Substitutions in a minibinder against chorismate mutase

The target is a chorismate mutase from the Terrabacteria group, possibly one domain of it.

Target sequence: MSLEPLRNEIDKVDKELVKLLERRFELVKEIGDYKKLHNLPVLDLAREQQVLQKKKEQLSNKDLWPHFEKLFQHIMNISKELEK

Starting binder: SKEKIKKLKEVYEETYEAAEKVDDEDPAQKLRLAKKVNRAVRLLQKVLSKEDAEKALDKGAKAYYENIDLSFKERSLLMLKQMIKVIEEVLNQ

Folding the sequences together gives this model.
């Protein structure tokens, strides 16, 4: 079995991942606008812990959680930049 | 006022002590600390000027988000330490 079929499948997954991340960052910008309008702080650790807990519950393969947690922390860091 | 800023510092120091006791493997403890931090942030915004509150928040967020390889507990301690430093600077002006 060669690597090429597996690499092609990853490319397909990555295409969808890009679309989903773009949509997520669009929503984050709208959240930032709402926070500015209502004088809410961008930093919201309680919400972040709730989001992470939900992602852990949604993940079927728990062995991946340390990797997913790190990934979502990066996504949330970028989101805080976009909310400003 | 200096009295409000002293009380703000005490709240942050108490929050730091609470963070030292968090078990990173316990989601309920992490959420409880995160809620305590959220309340401390609201108090900081009420007590400090807009400029000083933004400085403290920027330095705290930088410490938290730039240390992604560290645990929630460790990042929370770094964040709170930076915010306490800003509160102390304001208190000593």
């Amino acid at each position: 079995m060669s690597l090429e079929p597996l690499r092609n499948e990853i490319d397909k997954v990555d295409k969808e991942l890009v679309k989903l991340l773009e949509r997520r960052f669009e929503l984050v910008k709208e959240i930032g606008d709402y926070k500015k309008l209502h004088n809410l702080p961008v930093l919201d650790l309680a919400r972040e812990q709730q989001v992470l807990q939900k992602k852990k519950e949604q993940l079927s393969n728990k062995d991946l959680w340390p990797h997913f947690e790190k990934l979502f922390q990066h996504i949330m860091n970028i989101s805080k930049e976009l909310e400003k | 006022s200096k009295e409000k800023i002293k009380k703000l510092k005490e709240v942050y120091e108490e929050t730091y002590e609470a963070a030292e006791k968090v078990d990173d493997e316990d989601p309920a403890q992490k959420l409880r600390l995160a809620k305590k931090v959220n309340r401390a942030v609201r108090l900081l915004q009420k007590v400090l000027s807009k400029e000083d509150a933004e400085k403290a928040l920027d330095k705290g967020a930088k410490a938290y988000y730039e240390n992604i390889d560290l645990s929630f507990k460790e990042r929370s301690l770094l964040m709170l330490k930076q915010m306490i430093k800003v509160i102390e600077e304001v208190l000593n002006q």

All structures here are predicted, and every outcome is computed from them rather than measured.

The first candidate, K30L, is predicted to be deleterious. Binder Lys30, on helix 2, only grazes target Gln49 and Glu69, and with leucine the complex cannot be modelled reliably. Losing a positive charge near Glu69 may matter, but such faint contacts explain little.

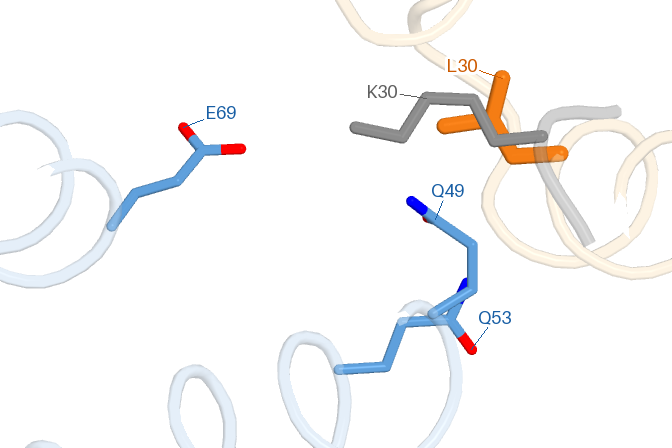
K30L near target Gln49, Gln53 and Glu69, with the old side chain in gray, the new one in orange and target residues in blue. Each close-up shows one of several predicted models, with close polar atoms joined by dashes; a bond that most other predictions lack is treated as absent in the text.

A34G is predicted to be neutral, so the starting binder remains the working design. Ala34, on helix 2, rests against target Leu45, Ala46 and Gln49, whereas glycine just brushes the first two. New contacts from binder Pro27 to target Gln53 and binder Met79 to target Leu43 may offset the missing methyl group.

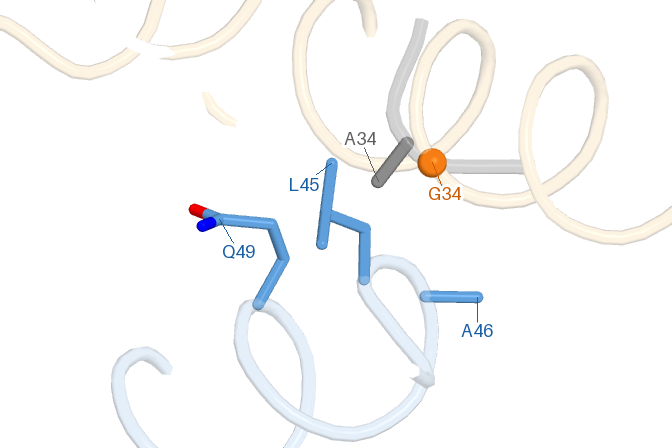
A34G with target Leu45, Ala46 and Gln49.

For N38E, the prediction is deleterious. Binder Asn38, also on helix 2, lies against target Asp44 and hydrogen-bonds to it and to the backbone of target Leu45. Glutamate leaves the binder's placement uncertain, plausibly because it brings a negative charge up to an aspartate.

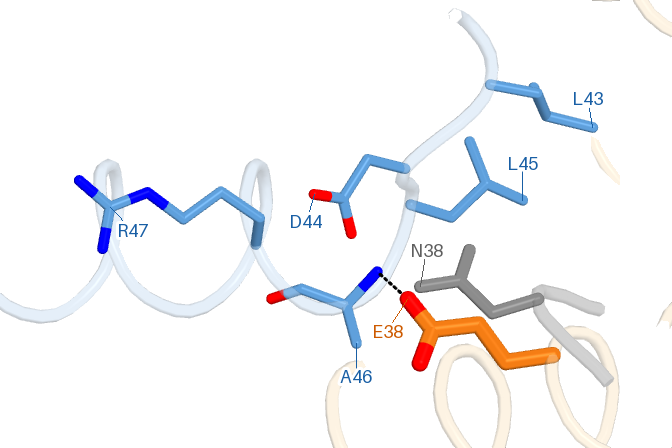
N38E beside target Asp44, Leu45 and Ala46.

N38S is also predicted to be deleterious, and no dependable complex emerges. Serine is uncharged and can hydrogen-bond, but it may be too short to fit against target Asp44 and the Leu45 backbone as asparagine does.

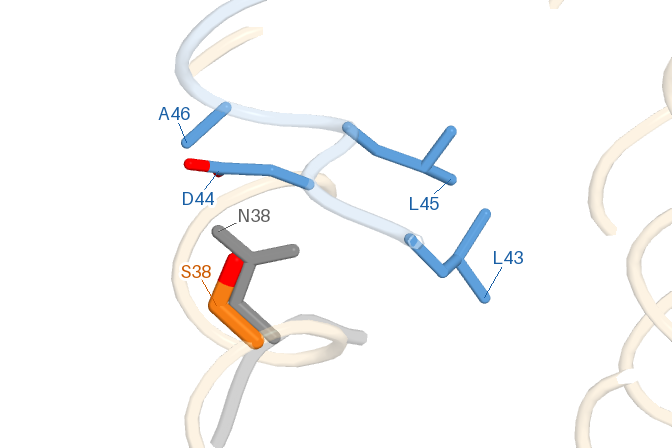
N38S beside target Asp44, Leu45 and Ala46.

A34M comes out as strongly deleterious in the prediction. Alanine's snug fit against target Leu45, Ala46 and Gln49 gives way to an unresolved binding arrangement. Since glycine is tolerated, the likely problem is a lack of room for methionine.

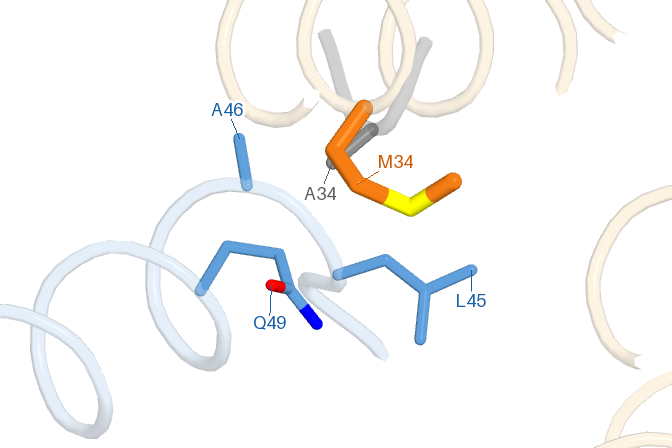
A34M with target Leu45, Ala46 and Gln49.

The substitution A61M is predicted to be beneficial. Binder Ala61, on helix 3, has no consistent contact with the target, while methionine reaches Val42 and Leu43 in a target loop. Its long, flexible side chain probably covers nonpolar surface that alanine cannot reach. Met61 joins the working design.

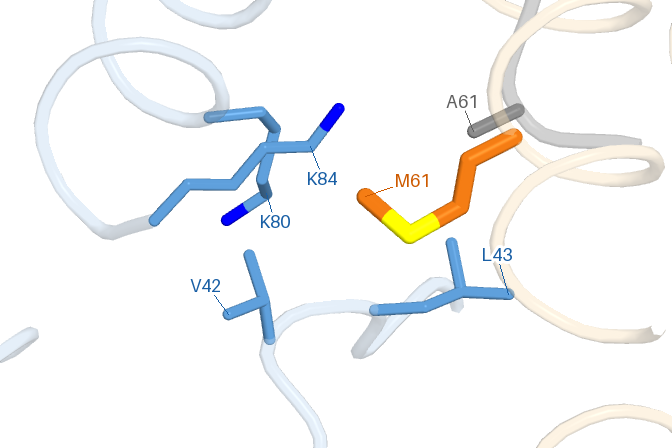
A61M with target Val42, Leu43, Lys80 and Lys84.

With Y65D, the predicted effect is beneficial. Tyr65, on binder helix 3, lies against target Leu43, Glu48, Asn77 and Lys80 and hydrogen-bonds to Glu48. Aspartate stays against Asn77, makes a backbone hydrogen bond with it and forms a salt bridge with Lys80. Binder Pro27 also gains a backbone hydrogen bond to target Gln53, while Met61 loses target Val42. The charge pair seems to outweigh the lost aromatic packing, and Asp65 is carried forward alongside Met61.

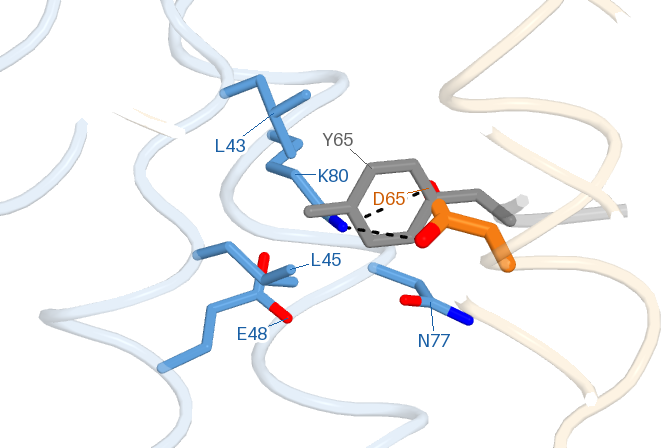
Y65D with target Leu43, Glu48, Asn77 and Lys80.

V41I is predicted to be neutral and is not kept. Val41, on binder helix 2, touches target Pro41, and isoleucine extends to target Leu43 as well. Binder Asp58 gains a salt bridge with target Lys84, but binder Leu57 loses target Leu43 and Asn38 loses a hydrogen bond it has been making to the target Ala46 backbone. The gains and losses appear to cancel.

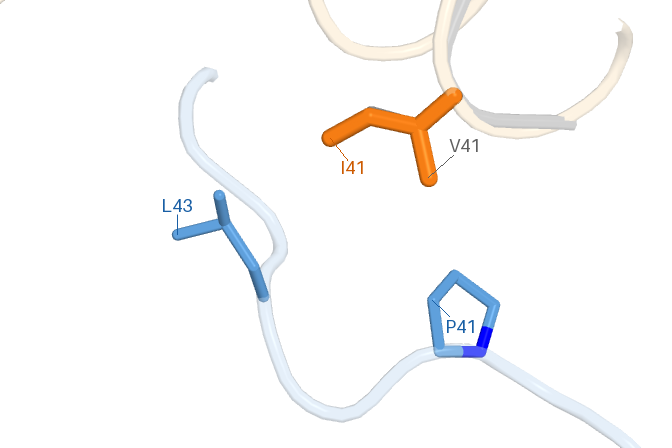
V41I with target Pro41 and Leu43.

The prediction for D65N is deleterious. Asparagine preserves aspartate's contacts with target Asn77, but the salt bridge with target Lys80 becomes an ordinary hydrogen bond. The binder's links from Pro27 to target Gln53, Asn38 to target Ala46 and Leu57 to target Leu43 also disappear. As the two side chains are nearly the same shape, the negative charge looks important.

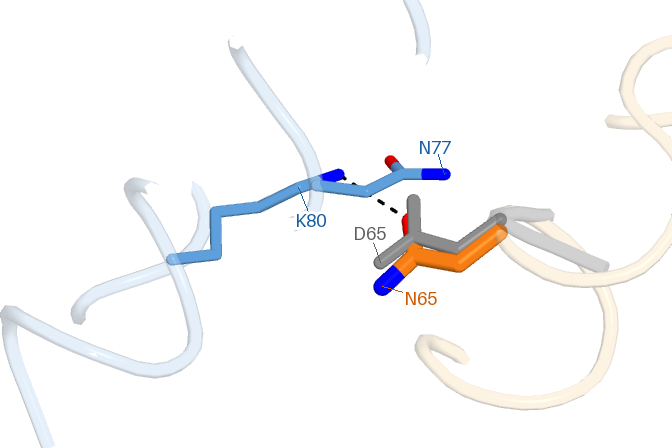
D65N with target Asn77 and Lys80.

Q45I makes no real difference and is predicted to be neutral. Glutamine and isoleucine at this position on binder helix 2 both lean on target Pro41, so extra hydrophobicity apparently adds little. The working design keeps Gln45.

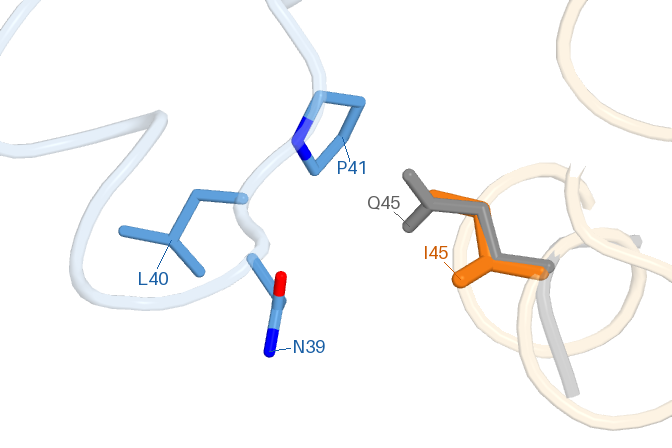
Q45I with target Asn39, Leu40 and Pro41.

N38S, now made alongside Met61 and Asp65, is predicted to be deleterious. Serine retains hydrogen bonds to target Asp44 and the Ala46 backbone, but loses asparagine's packing against Asp44 and its bond to the Leu45 backbone. Binder Leu31 also comes away from target Ala46 and Gln50. A small polar group seems to do only part of the amide's job.

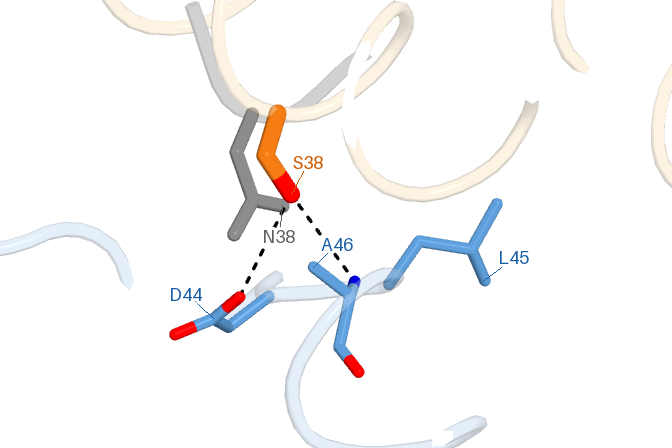
N38S with target Asp44, Leu45 and Ala46.

Y64W is predicted to be strongly deleterious. Like Tyr64 on binder helix 3, tryptophan contacts target Leu45, and it adds a hydrogen bond to target Glu48. Binder Val41 and Met79 gain contacts too, but helix 2 loses its links from Pro27, Ala34 and Asn38 to target Gln53, Gln49 and Ala46, respectively. The larger ring may shift how the binder sits, at a cost that the new contacts do not repay.

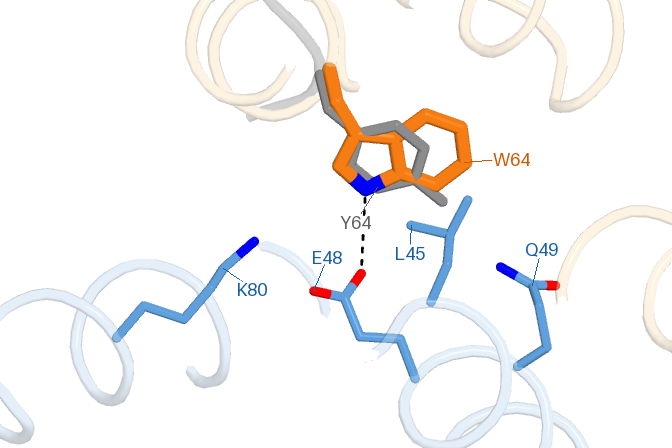
Y64W with target Leu45, Glu48, Gln49 and Lys80.

A candidate combining A34Y and R75I is predicted to be strongly deleterious. Tyrosine replaces the alanine facing target Leu45, Ala46 and Gln49, while isoleucine on helix 4 cannot supply arginine's hydrogen bond to target Gln73. The model settles on no trustworthy complex. Crowding at position 34 would agree with A34M, but the effects of the two substitutions cannot be separated.

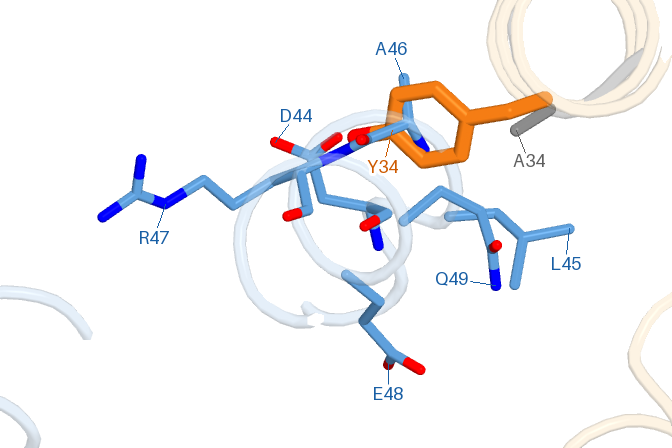
A34Y, with the variant laid onto the earlier design's pose, near target Leu45, Ala46 and Gln49.

Pairing A34L with D65S gives a strongly deleterious prediction, and the binder's position is again uncertain. Leucine adds bulk where alanine meets target Leu45 and Ala46, and serine lacks the charge that pairs with target Lys80. Either or both could be responsible.

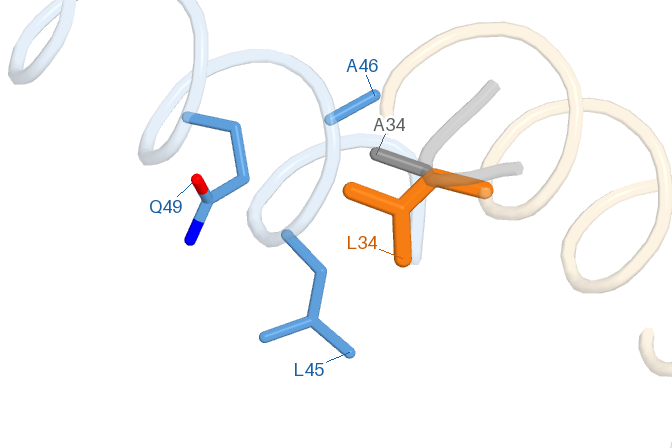
A34L with target Leu45, Ala46 and Gln49.

The reversion M61A is predicted to be strongly deleterious. Methionine's contact with target Leu43 vanishes, and alanine makes no stable replacement. Binder Val41 and Gln45 also leave target Pro41, and Pro27 loses its backbone hydrogen bond to target Gln53. Met61 therefore seems to help seat the binder along the whole loop.

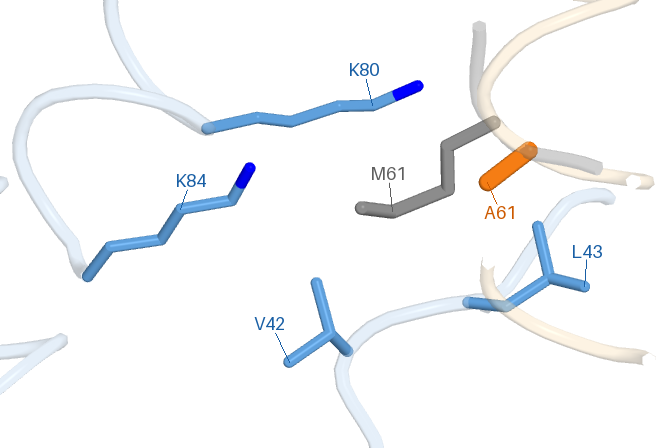
M61A with target Val42, Leu43, Lys80 and Lys84.

In the working design with Met61 and Asp65, N38E is predicted to be strongly deleterious. Glutamate keeps the hydrogen bonds to the backbone of target Leu45 and Ala46, but replaces the one to Asp44 with a close approach of like charges. Binder Val41 and Met79 gain target Leu43, while contacts with target Pro41, Gln49 and Gln53 are lost. Repulsion from Asp44 is the likely cause.

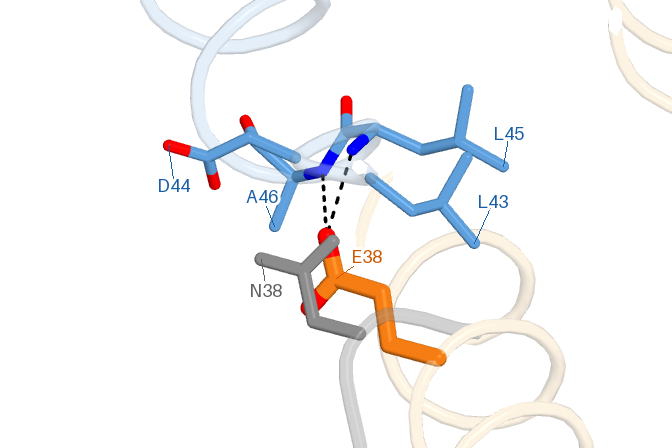
N38E with target Leu43, Asp44, Leu45 and Ala46.

Together, P27Y and R75K are predicted to be beneficial. On binder helix 2, Tyr27 gives up proline's backbone hydrogen bond to target Gln53 but lies against both Gln49 and Gln53. Lys75 only skims target Gln73, to which arginine hydrogen-bonds. Binder Met61 gains target Lys80, while Ala34 loses target Gln49 and Asn38 its bond to target Ala46. The broad ring over the glutamines could explain the gain, though neither substitution is tested alone. Both enter the working design.

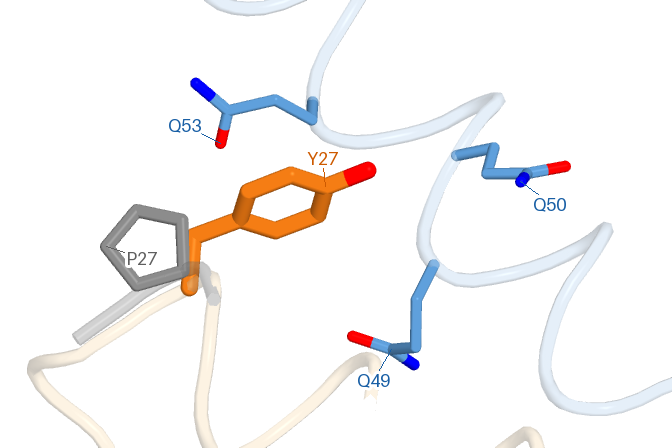
P27Y with target Gln49, Gln50 and Gln53.

R42F is neutral according to the prediction. Arg42, on binder helix 2, touches target Pro41 and hydrogen-bonds to the backbone of target Asn39. Phenylalanine keeps only the proline contact, suggesting that the hydrogen bond is dispensable or that the ring compensates. Arg42 stays.

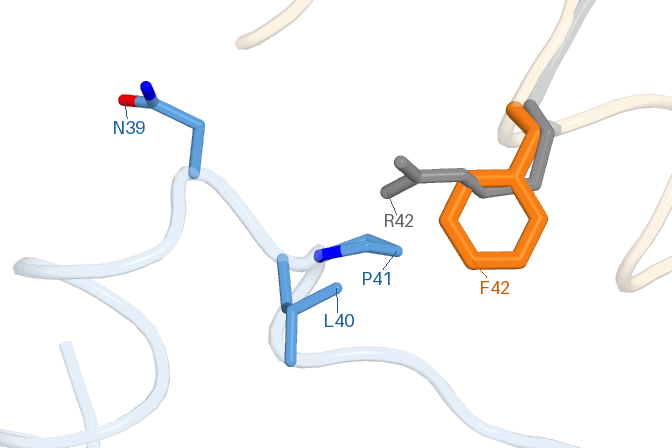
R42F with target Asn39, Leu40 and Pro41.

For L57W, the predicted outcome is strongly deleterious. Leu57, on binder helix 3, rests on target Leu43, whereas tryptophan finds no lasting contact. Binder Arg42 and Gln45 also lose target Pro41, and Arg42 its bond to target Asn39. The bulky ring probably fits poorly and unseats the binder from this loop.

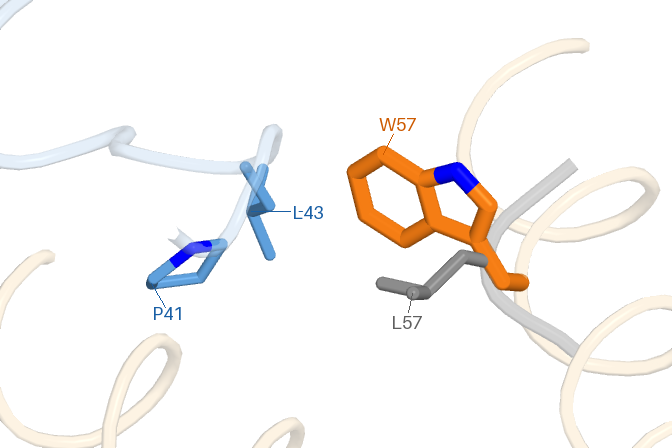
L57W with target Pro41 and Leu43.

The best design overall carries P27Y, A61M, Y65D and R75K. Its modelled interface is confident, and it is predicted to bind far better than the starting binder.

Final binder: SKEKIKKLKEVYEETYEAAEKVDDEDYAQKLRLAKKVNRAVRLLQKVLSKEDAEKALDKGMKAYDENIDLSFKEKSLLMLKQMIKVIEEVLNQ

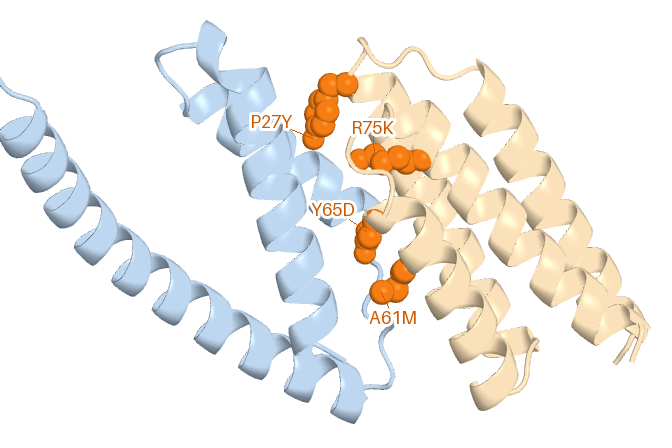
The whole final complex, with the target in pale blue, the binder in pale orange and side chains that differ from the start as orange spheres.

The predictions favor a binder that covers the target's nonpolar stretch from Pro41 to Ala46 with closely fitting side chains. Binder Met61 and Leu57 meet target Leu43, and binder Ala34, Val37, Tyr64 and Phe72 surround target Leu45. Position 61 benefits from methionine's reach, while position 34 needs to stay as small as alanine or glycine. Binder positions 41, 42 and 45, facing target Pro41, each tolerate the nonpolar replacement tried.

Among polar contacts, the predictions favor asparagine at binder position 38 for target Asp44 and the adjacent backbone, and aspartate at 65 for target Asn77 and Lys80. Tyr27 over target Gln49 and Gln53 is favored in combination with Lys75. They disfavor bulk at binder position 34, tryptophan at 57 or 64, glutamate or serine at 38, leucine in place of Lys30, and loss of the negative charge at 65.